Nanobody design against a Bacteroides OST-HTH/LOTUS domain-containing protein

The target was an OST-HTH/LOTUS domain-containing protein from Bacteroides, possibly a single domain of it.

Target sequence: MNEKPKIKVKLEGGESPDSILSKEAHIFDEAFAFYEKESVTLAELGFILKKIHPRYKPRRYGCKTLRAVYEKLDKYEIMEEASGAAVRRKHCDEVDKLPVADE

Starting nanobody, numbered sequentially along the chain: QVQLVESGGGLVQPGRSLRLSCAASGYTLSHKAVAWYRQAPGKQRELVASIFSNGYAMYADSVKGRFTISRDNGKNTVYLQMNSLKPEDTAVYYCNVPNTPYWGQGTQVTVSS

Computed backbone of the complex, before any changes:
Amino acid sequence: MNEKPKIKVKLEGGESPDSILSKEAHIFDEAFAFYEKESVTLAELGFILKKIHPRYKPRRYGCKTLRAVYEKLDKYEIMEEASGAAVRRKHCDEVDKLPVADE
Amino acid sequence: QVQLVESGGGLVQPGRSLRLSCAASGYTLSHKAVAWYRQAPGKQRELVASIFSNGYAMYADSVKGRFTISRDNGKNTVYLQMNSLKPEDTAVYYCNVPNTPYWGQGTQVTVSS
């Protein structure tokens, strides 16, 4: 019976989909950054991810689609554009508006 | 503080080789893509090569087969091996971590007889 309470809490550090995504988020950031534009379609992201992350599957992160993966990454939002659904960084304060005085 | 420092540029004759280095301090490159750009006088800066954290590399068509990008995460450094240099390769070469403000100061490459 003790198996019911917070088993998922114990698993969060080792195998939870959100924990895996946290550790591998940099790969999705690299895919987005590759295109160097404010808005990148899910098709573009899928293309580069197949090359840079051979084990890539949305199900690894508890998701059915690539769209859902980017929705889980707090720094991104999904936009509907004429060319299809696209990903953009939300309020990119730490990147878009980096103060000049940091150097 | 973050610094990217390019080195290895110089004046060389056509057909010769150079190896550029981009060393990072205050910032760990191992889980980041790193790119080399170049800018010739009067031209827009253009992407030359990218290398992803897993070692996958992509190249501009103009340099495919001649340039090789590589990384040494133990030295926190990315390299651009430039073979069969042509006058058209003359430019200032910069390294950058894409989608960040972290750029090096650049290293001049001049290919001329």
């Amino acid at each position: 019976m003790n198996e019911k309470p917070k088993i998922k809490v114990k698993l969060e550090g080792g195998e939870s989909p959100d924990s895996i995504l946290s550790k591998e988020a940099h790969i999705f950031d690299e895919a987005f950054a590759f295109y160097e534009k404010e808005s990148v379609t899910l098709a573009e992201l899928g293309f580069i991810l197949k090359k840079i992350h051979p084990r890539y599957k949305p199900r690894r992160y508890g998701c059915k689609t690539l769209r859902a993966v980017y929705e889980k990454l707090d720094k991104y939002e999904i936009m509907e554009e004429a060319s299809g659904a696209a990903v953009r960084r939300k309020h990119c304060d730490e990147v878009d508006k980096l103060p000049v005085a940091d150097e | 503080q973050v610094q990217l420092v390019e080195s290895g540029g110089g004046l060389v004759q056509p057909g010769r080789s150079l190896r550029l280095s981009c060393a990072a301090s205050g910032y760990t490159l191992s889980h980041k893509a790193v790119a080399w750009y170049r800018q010739a006088p009067g031209k827009q800066r253009e992407l030359v090569a990218s290398i992803f954290s897993n070692g996958y590399a992509m190249y501009a068509d103009s340099v495919k087969g001649r340039f090789t990008i590589s990384r040494d995460n133990g030295k926190n450094t990315v390299y651009l091996q430039m073979n069969s240099l042509k006058p058209e390769d003359t430019a200032v070469y910069y390294c950058n971590v894409p989608n960040t403000p972290y750029w090096g100061q650049g290293t001049q490459v001049t290919v001329s007889s």

All structures and outcomes here came from computation, and none was measured by experiment.

The first trial, Lys32Tyr, replaced a CDR1 residue of the binder that only grazed target Glu30. Predicted binding trailed that of the parent sequence, meaning the best design so far. The variant could not be placed reliably on the target, and losing a positive charge near the glutamate may have contributed.

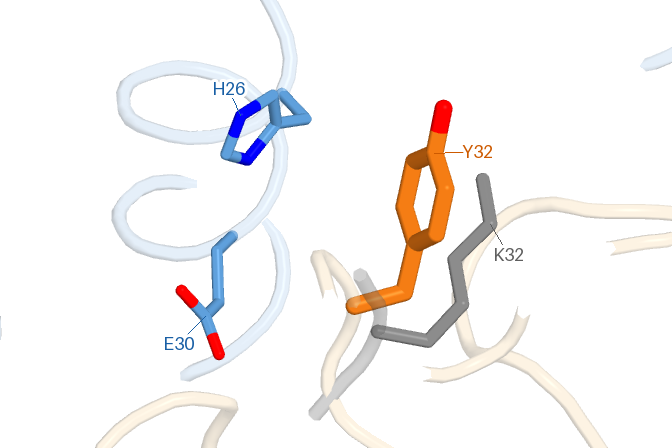
Lys32Tyr near target His26 and Glu30, with the old side chain gray, the new one orange and target residues blue. Each close-up shows one of several predicted models, with close polar atoms joined by dashes; only those that persist from model to model count as bonds in the text.

Ser53Thr+Tyr56His altered the binder's CDR2, where Ser53 hydrogen-bonded to target Glu30 through both backbone and side chain, and Tyr56 lay against target Lys51 and Ile52. The pair yielded a much looser binder in the prediction. Its position was uncertain, and neither swap could be blamed separately.

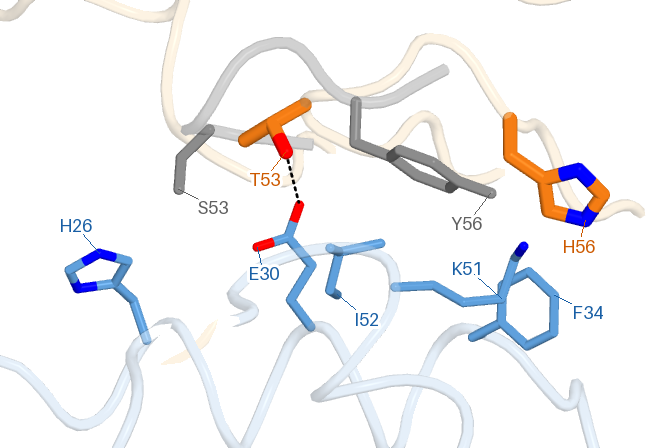
Ser53Thr+Tyr56His with target Glu30, Lys51 and Ile52.

Ser53Asn changed only the serine that held target Glu30. It was computed to reduce affinity sharply and gave no dependable complex. Asparagine can also donate hydrogen bonds, but its longer reach probably did not suit a spacing that fitted a small hydroxyl.

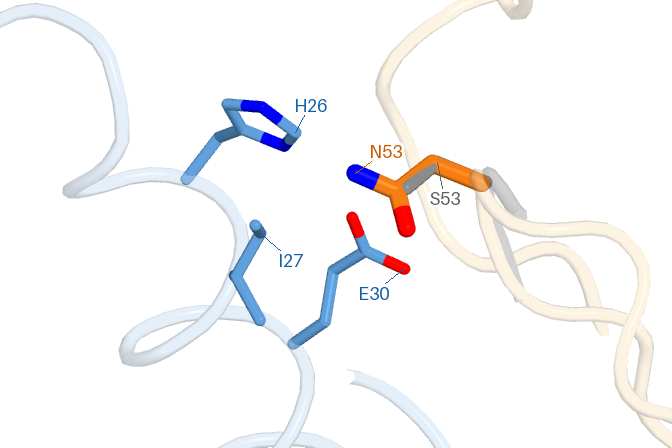
Ser53Asn laid onto the earlier design's pose, near target His26, Ile27 and Glu30.

Met58Ala shortened a binder CDR2 side chain that rested on target Phe34 and Ile48. Modelled binding fell far below that of the parent sequence. No clear arrangement emerged, but alanine was presumably too short to cover these hydrophobic helix residues.

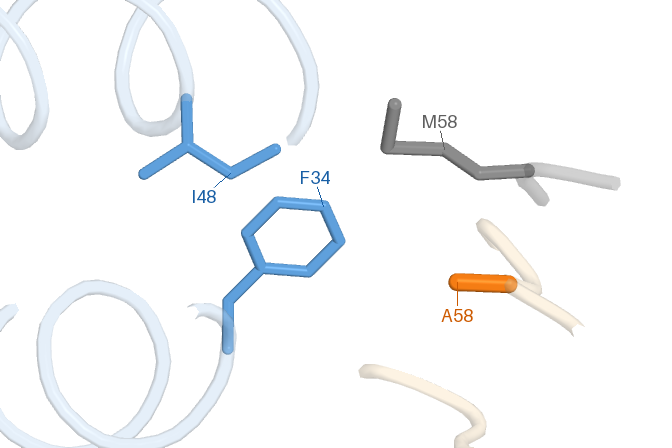
Met58Ala with target Phe34 and Ile48.

Ser53Phe+Asn54Glu replaced the binder's link to target Glu30 along with its neighbor, which touched target Ile52 and hydrogen-bonded to that residue's backbone. The result was a much looser predicted binder with no settled position. Phenylalanine lacks the hydroxyl and glutamate adds negative charge near Glu30, so either could have been responsible.

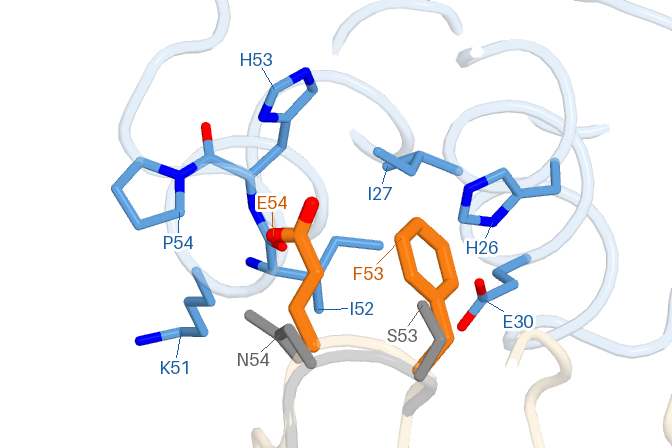
Ser53Phe+Asn54Glu laid onto the earlier design's pose, near target Glu30 and Ile52.

Tyr56Trp enlarged the binder ring lying against target Lys51 and Ile52. The swap was strongly affinity-reducing in the model, and the complex was poorly defined. Being aromatic was apparently not enough, perhaps because the wider indole fitted this surface badly.

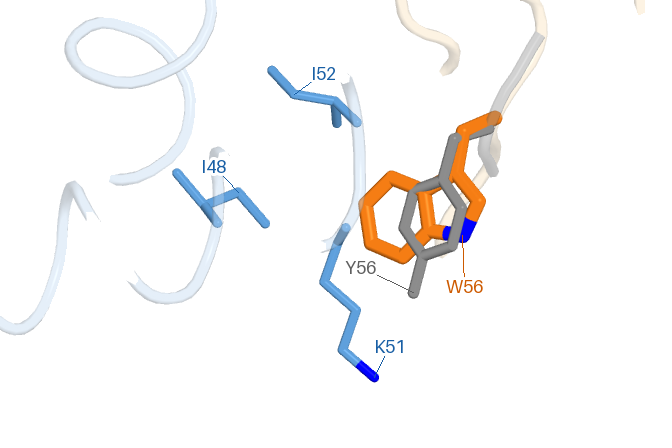
Tyr56Trp with target Ile48, Lys51 and Ile52.

Pro98Gly removed a binder CDR3 side chain that touched target Ala33. Predicted binding lagged far behind that of the parent sequence, with no trustworthy placement. Glycine offers no side-chain contact and may also have left the loop too flexible.

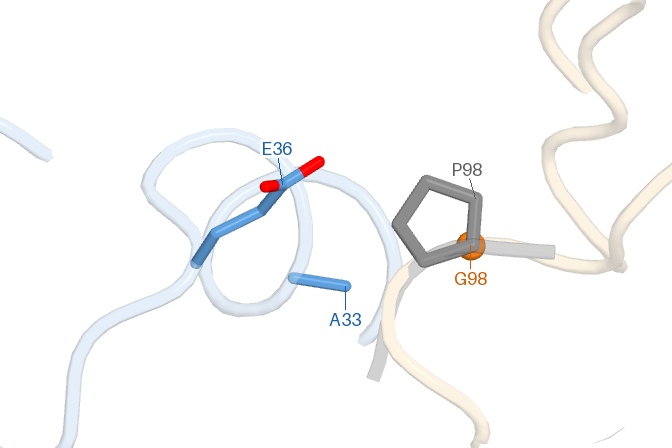
Pro98Gly with target Ala33 and Glu36.

Asn99Trp changed the next binder residue, which also touched target Ala33. It yielded a looser binder in the calculation. Its contacts could not be established, though such a large ring may have crowded the target helix.

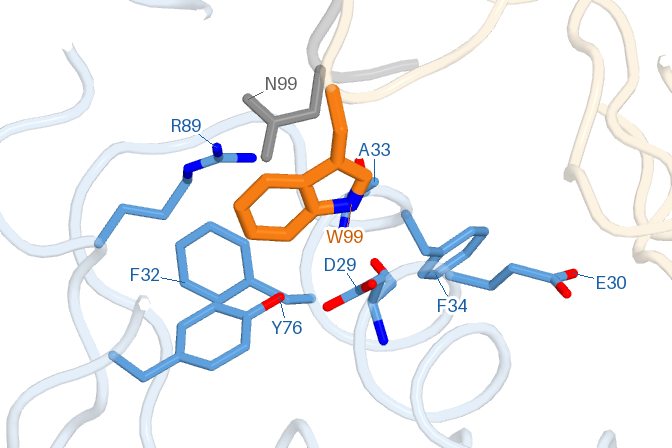
Asn99Trp laid onto the earlier design's pose, near target Phe32, Ala33 and Phe34.

Ser53Lys+Pro101Ile swapped the binder serine bonded to target Glu30 and a CDR3 proline that had no steady target contact. The pair was predicted to cut affinity heavily and left the binding mode unresolved. Lysine's charge might seem to suit Glu30, but its length probably did not, and the proline swap may have added to the loss.

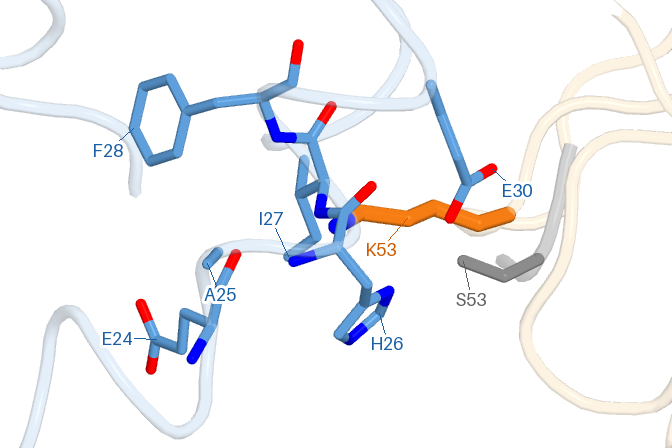
Ser53Lys laid onto the earlier design's pose, near target His26, Ile27 and Glu30.

Phe52Tyr added a hydroxyl to the binder CDR2 ring nestled among target Glu30, Phe34, Ile48 and Ile52. Computed binding was far weaker than that of the parent sequence, and no reliable complex formed. A polar group is costly to bury without a partner, which may have been the problem in this largely hydrophobic patch.

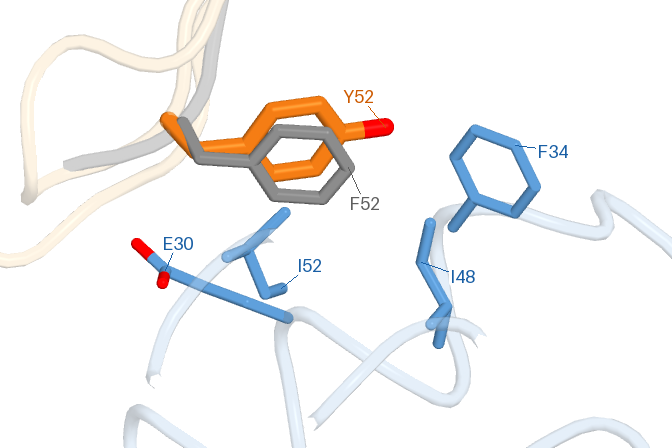
Phe52Tyr with target Glu30, Phe34, Ile48 and Ile52.

Tyr56Met put a flexible chain in place of the binder ring against target Lys51 and Ile52. It gave a looser predicted binder, though the drop was smaller than with tryptophan. The placement was doubtful, and methionine perhaps replaced only part of the flat contact surface.

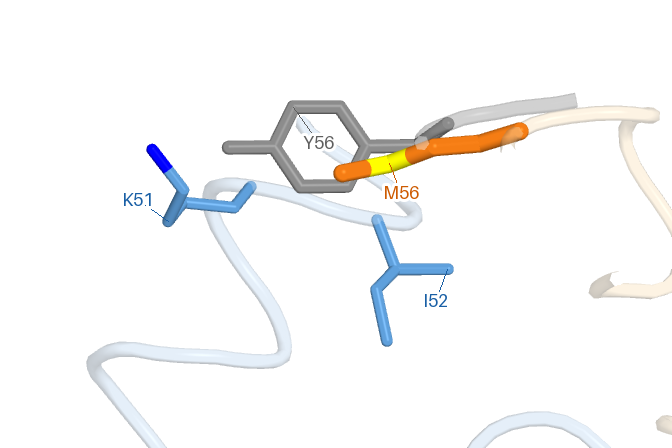
Tyr56Met with target Lys51 and Ile52.

Phe52Met took away the binder ring that met target Glu30, Phe34, Ile48 and Ile52. This was a strongly affinity-reducing swap in the model, again without a well-defined complex. Hydrophobic character alone seemed insufficient to stand in for phenylalanine's shape.

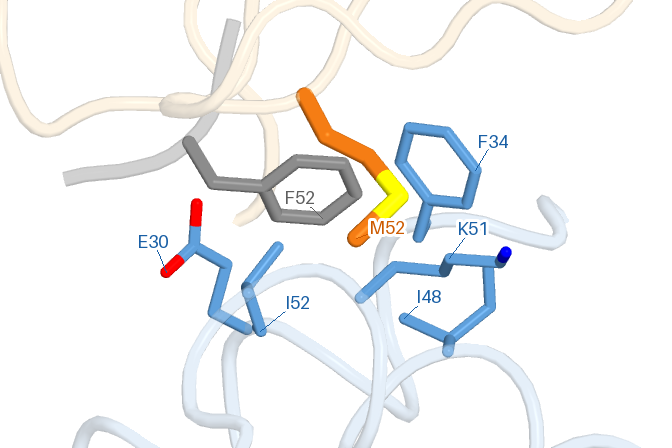
Phe52Met with target Glu30, Phe34, Ile48 and Ile52.

His31Arg+Pro98Arg changed a binder CDR1 residue resting on target His26 and the CDR3 proline touching target Ala33. Predicted binding resembled that of the parent sequence, which was kept. The binder shifted, and Arg31 stayed against target His26 while hydrogen-bonding to it and to the backbone of target Lys23. Arg98 formed a salt bridge with target Glu36 and a hydrogen bond to the backbone of target Phe34. These gains may have been offset by the shift or by the cost of ordering flexible, charged side chains.

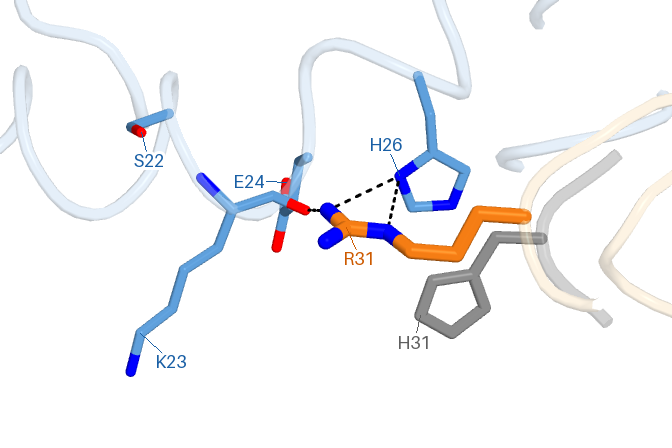
His31Arg with target Lys23 and His26.

Asn54Ser shortened the binder residue that touched target Ile52 and hydrogen-bonded to its backbone. It yielded a tighter predicted binder and was carried into the parent sequence. Ser54 kept the hydrogen bond but gave up the other contact with Ile52. The contacts did not explain the gain, although a smaller residue may have made the bond with less strain.

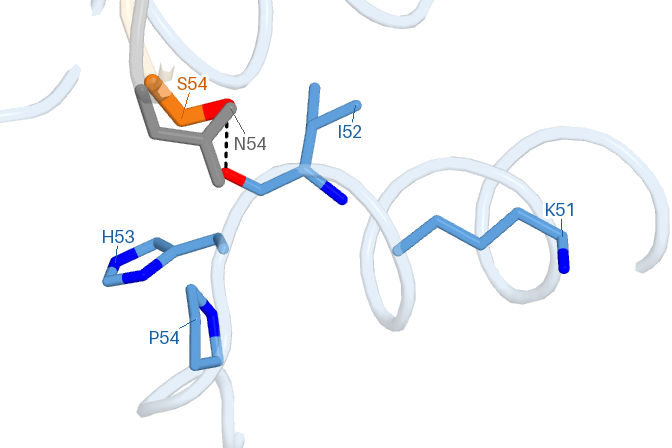
Asn54Ser with target Lys51, Ile52 and His53.

Ser53Ala stripped the hydroxyl from the binder serine bonded to target Glu30. The computed effect was a large loss of affinity. Ala53 retained only the backbone hydrogen bond, and the binder moved. Since larger residues had also fared badly, the position appeared to need both small size and a hydroxyl.

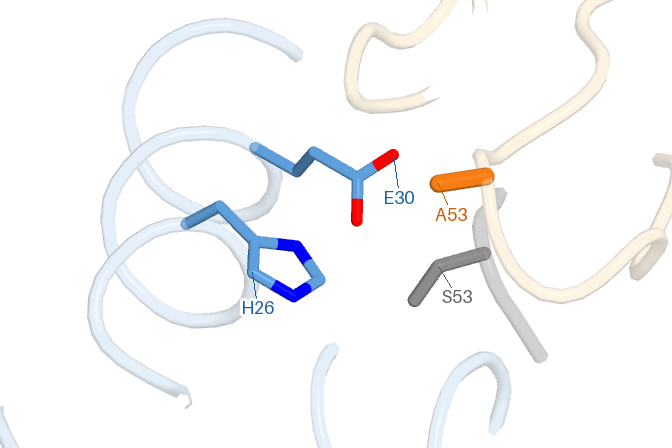
Ser53Ala with target His26 and Glu30.

His31Arg+Ala33Leu altered the binder's CDR1, where His31 now touched target His26 and made a backbone hydrogen bond to it, and Ala33 touched target Glu30. Predicted binding far surpassed that of the parent sequence, and both swaps were carried forward. Arg31 still leaned on target His26 but hydrogen-bonded to the backbone of target Lys23 instead. Leu33 made a backbone hydrogen bond to target Glu30 and lay against target Glu30, Ala33 and Phe34. Leucine plausibly filled space that alanine had left open, but neither swap was tested alone.

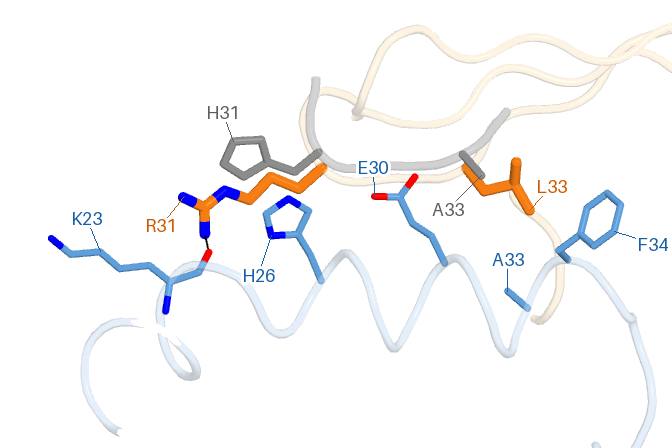
His31Arg+Ala33Leu with target Lys23, His26, Glu30, Ala33 and Phe34.

Leu33Phe enlarged the binder side chain lying against target Glu30, Ala33 and Phe34. The model gave a looser binder. Phe33 touched the same residues but lost the backbone hydrogen bond to Glu30, suggesting that the ring held the main chain too far away.

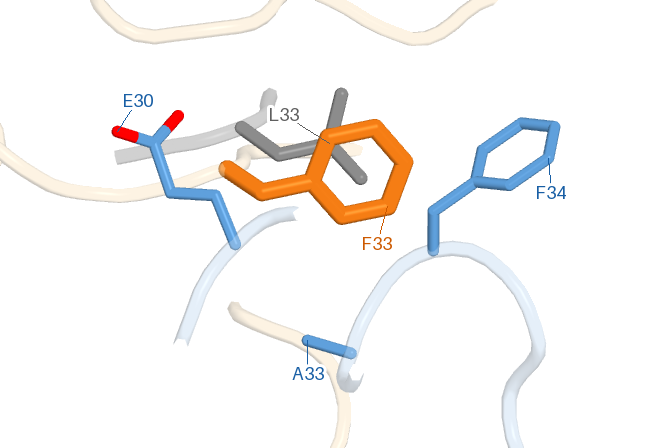
Leu33Phe with target Glu30, Ala33 and Phe34.

Leu33Gly removed that same binder side chain from target Glu30, Ala33 and Phe34. It was predicted to reduce affinity greatly. The backbone hydrogen bond to Glu30 survived, but the nonpolar contacts vanished and the binder shifted. Leucine thus seemed large enough to fill the space yet small enough to allow the bond.

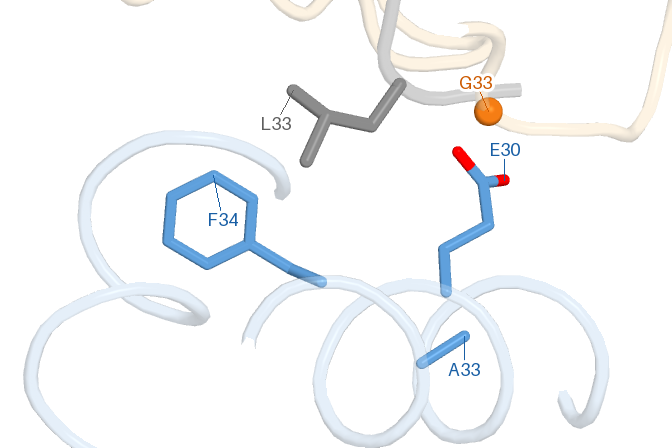
Leu33Gly with target Glu30, Ala33 and Phe34.

Phe52Pro+Tyr56Arg replaced the binder ring set among target Glu30, Phe34, Ile48 and Ile52, and the one against target Lys51 and Ile52. Modelled binding trailed that of the parent sequence. Pro52 reached only target Ile52, while Arg56 touched target Ile52 and Pro54. Binder Arg31 gained a hydrogen bond to target His26 and binder Met58 met target Ile52, but binder Leu33 lost its backbone bond to target Glu30. Reduced hydrophobic coverage was a likely cause. The loss was milder than for the single swaps at position 52, possibly because the improved parent sequence cushioned it.

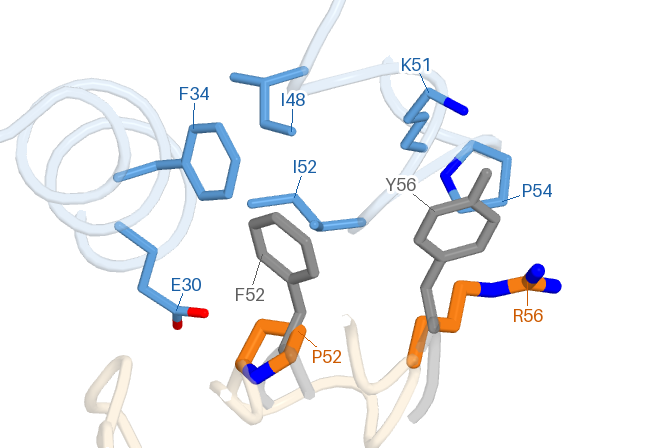
Phe52Pro+Tyr56Arg with target Glu30, Phe34, Ile48, Lys51, Ile52 and Pro54.

The best design overall was His31Arg+Ala33Leu+Asn54Ser, which had a confidently modelled interface and was predicted to bind far better than the starting nanobody.

Final sequence: QVQLVESGGGLVQPGRSLRLSCAASGYTLSRKLVAWYRQAPGKQRELVASIFSSGYAMYADSVKGRFTISRDNGKNTVYLQMNSLKPEDTAVYYCNVPNTPYWGQGTQVTVSS

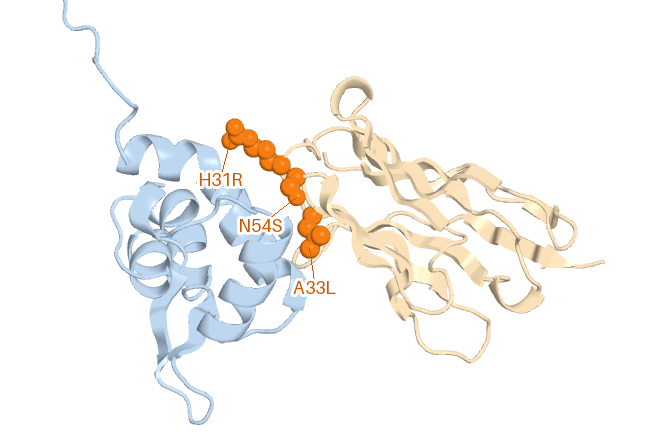
The whole final complex, with the target pale blue, the binder pale orange and side chains that differ from the start as orange spheres.

The predictions favored a binder that covered the target's hydrophobic helix residues closely while hydrogen-bonding to target Glu30. In the binder, this meant phenylalanine at 52 against target Phe34, Ile48 and Ile52, a medium-sized aliphatic residue such as leucine at 33, a long nonpolar chain at 58 reaching target Phe34, and tyrosine at 56 against target Lys51 and Ile52. Serine was preferred at binder position 53 for target Glu30, and over asparagine at 54 for the backbone of target Ile52. Around this core, binder Arg31 reached target Lys23 and His26, though its own benefit was unproven. Binder Pro98 and Asn99 covered target Ala33, and the untested framework Tyr37 hydrogen-bonded to target Glu36.

The predictions disfavored replacing binder Ser53, Phe52 or Tyr56, even with close relatives. They also went against trimming binder positions 33, 58 or 98 to the smallest residues and against large rings at 32, 33 or 99. Extra polar contacts at the edge did not by themselves ensure tighter predicted binding.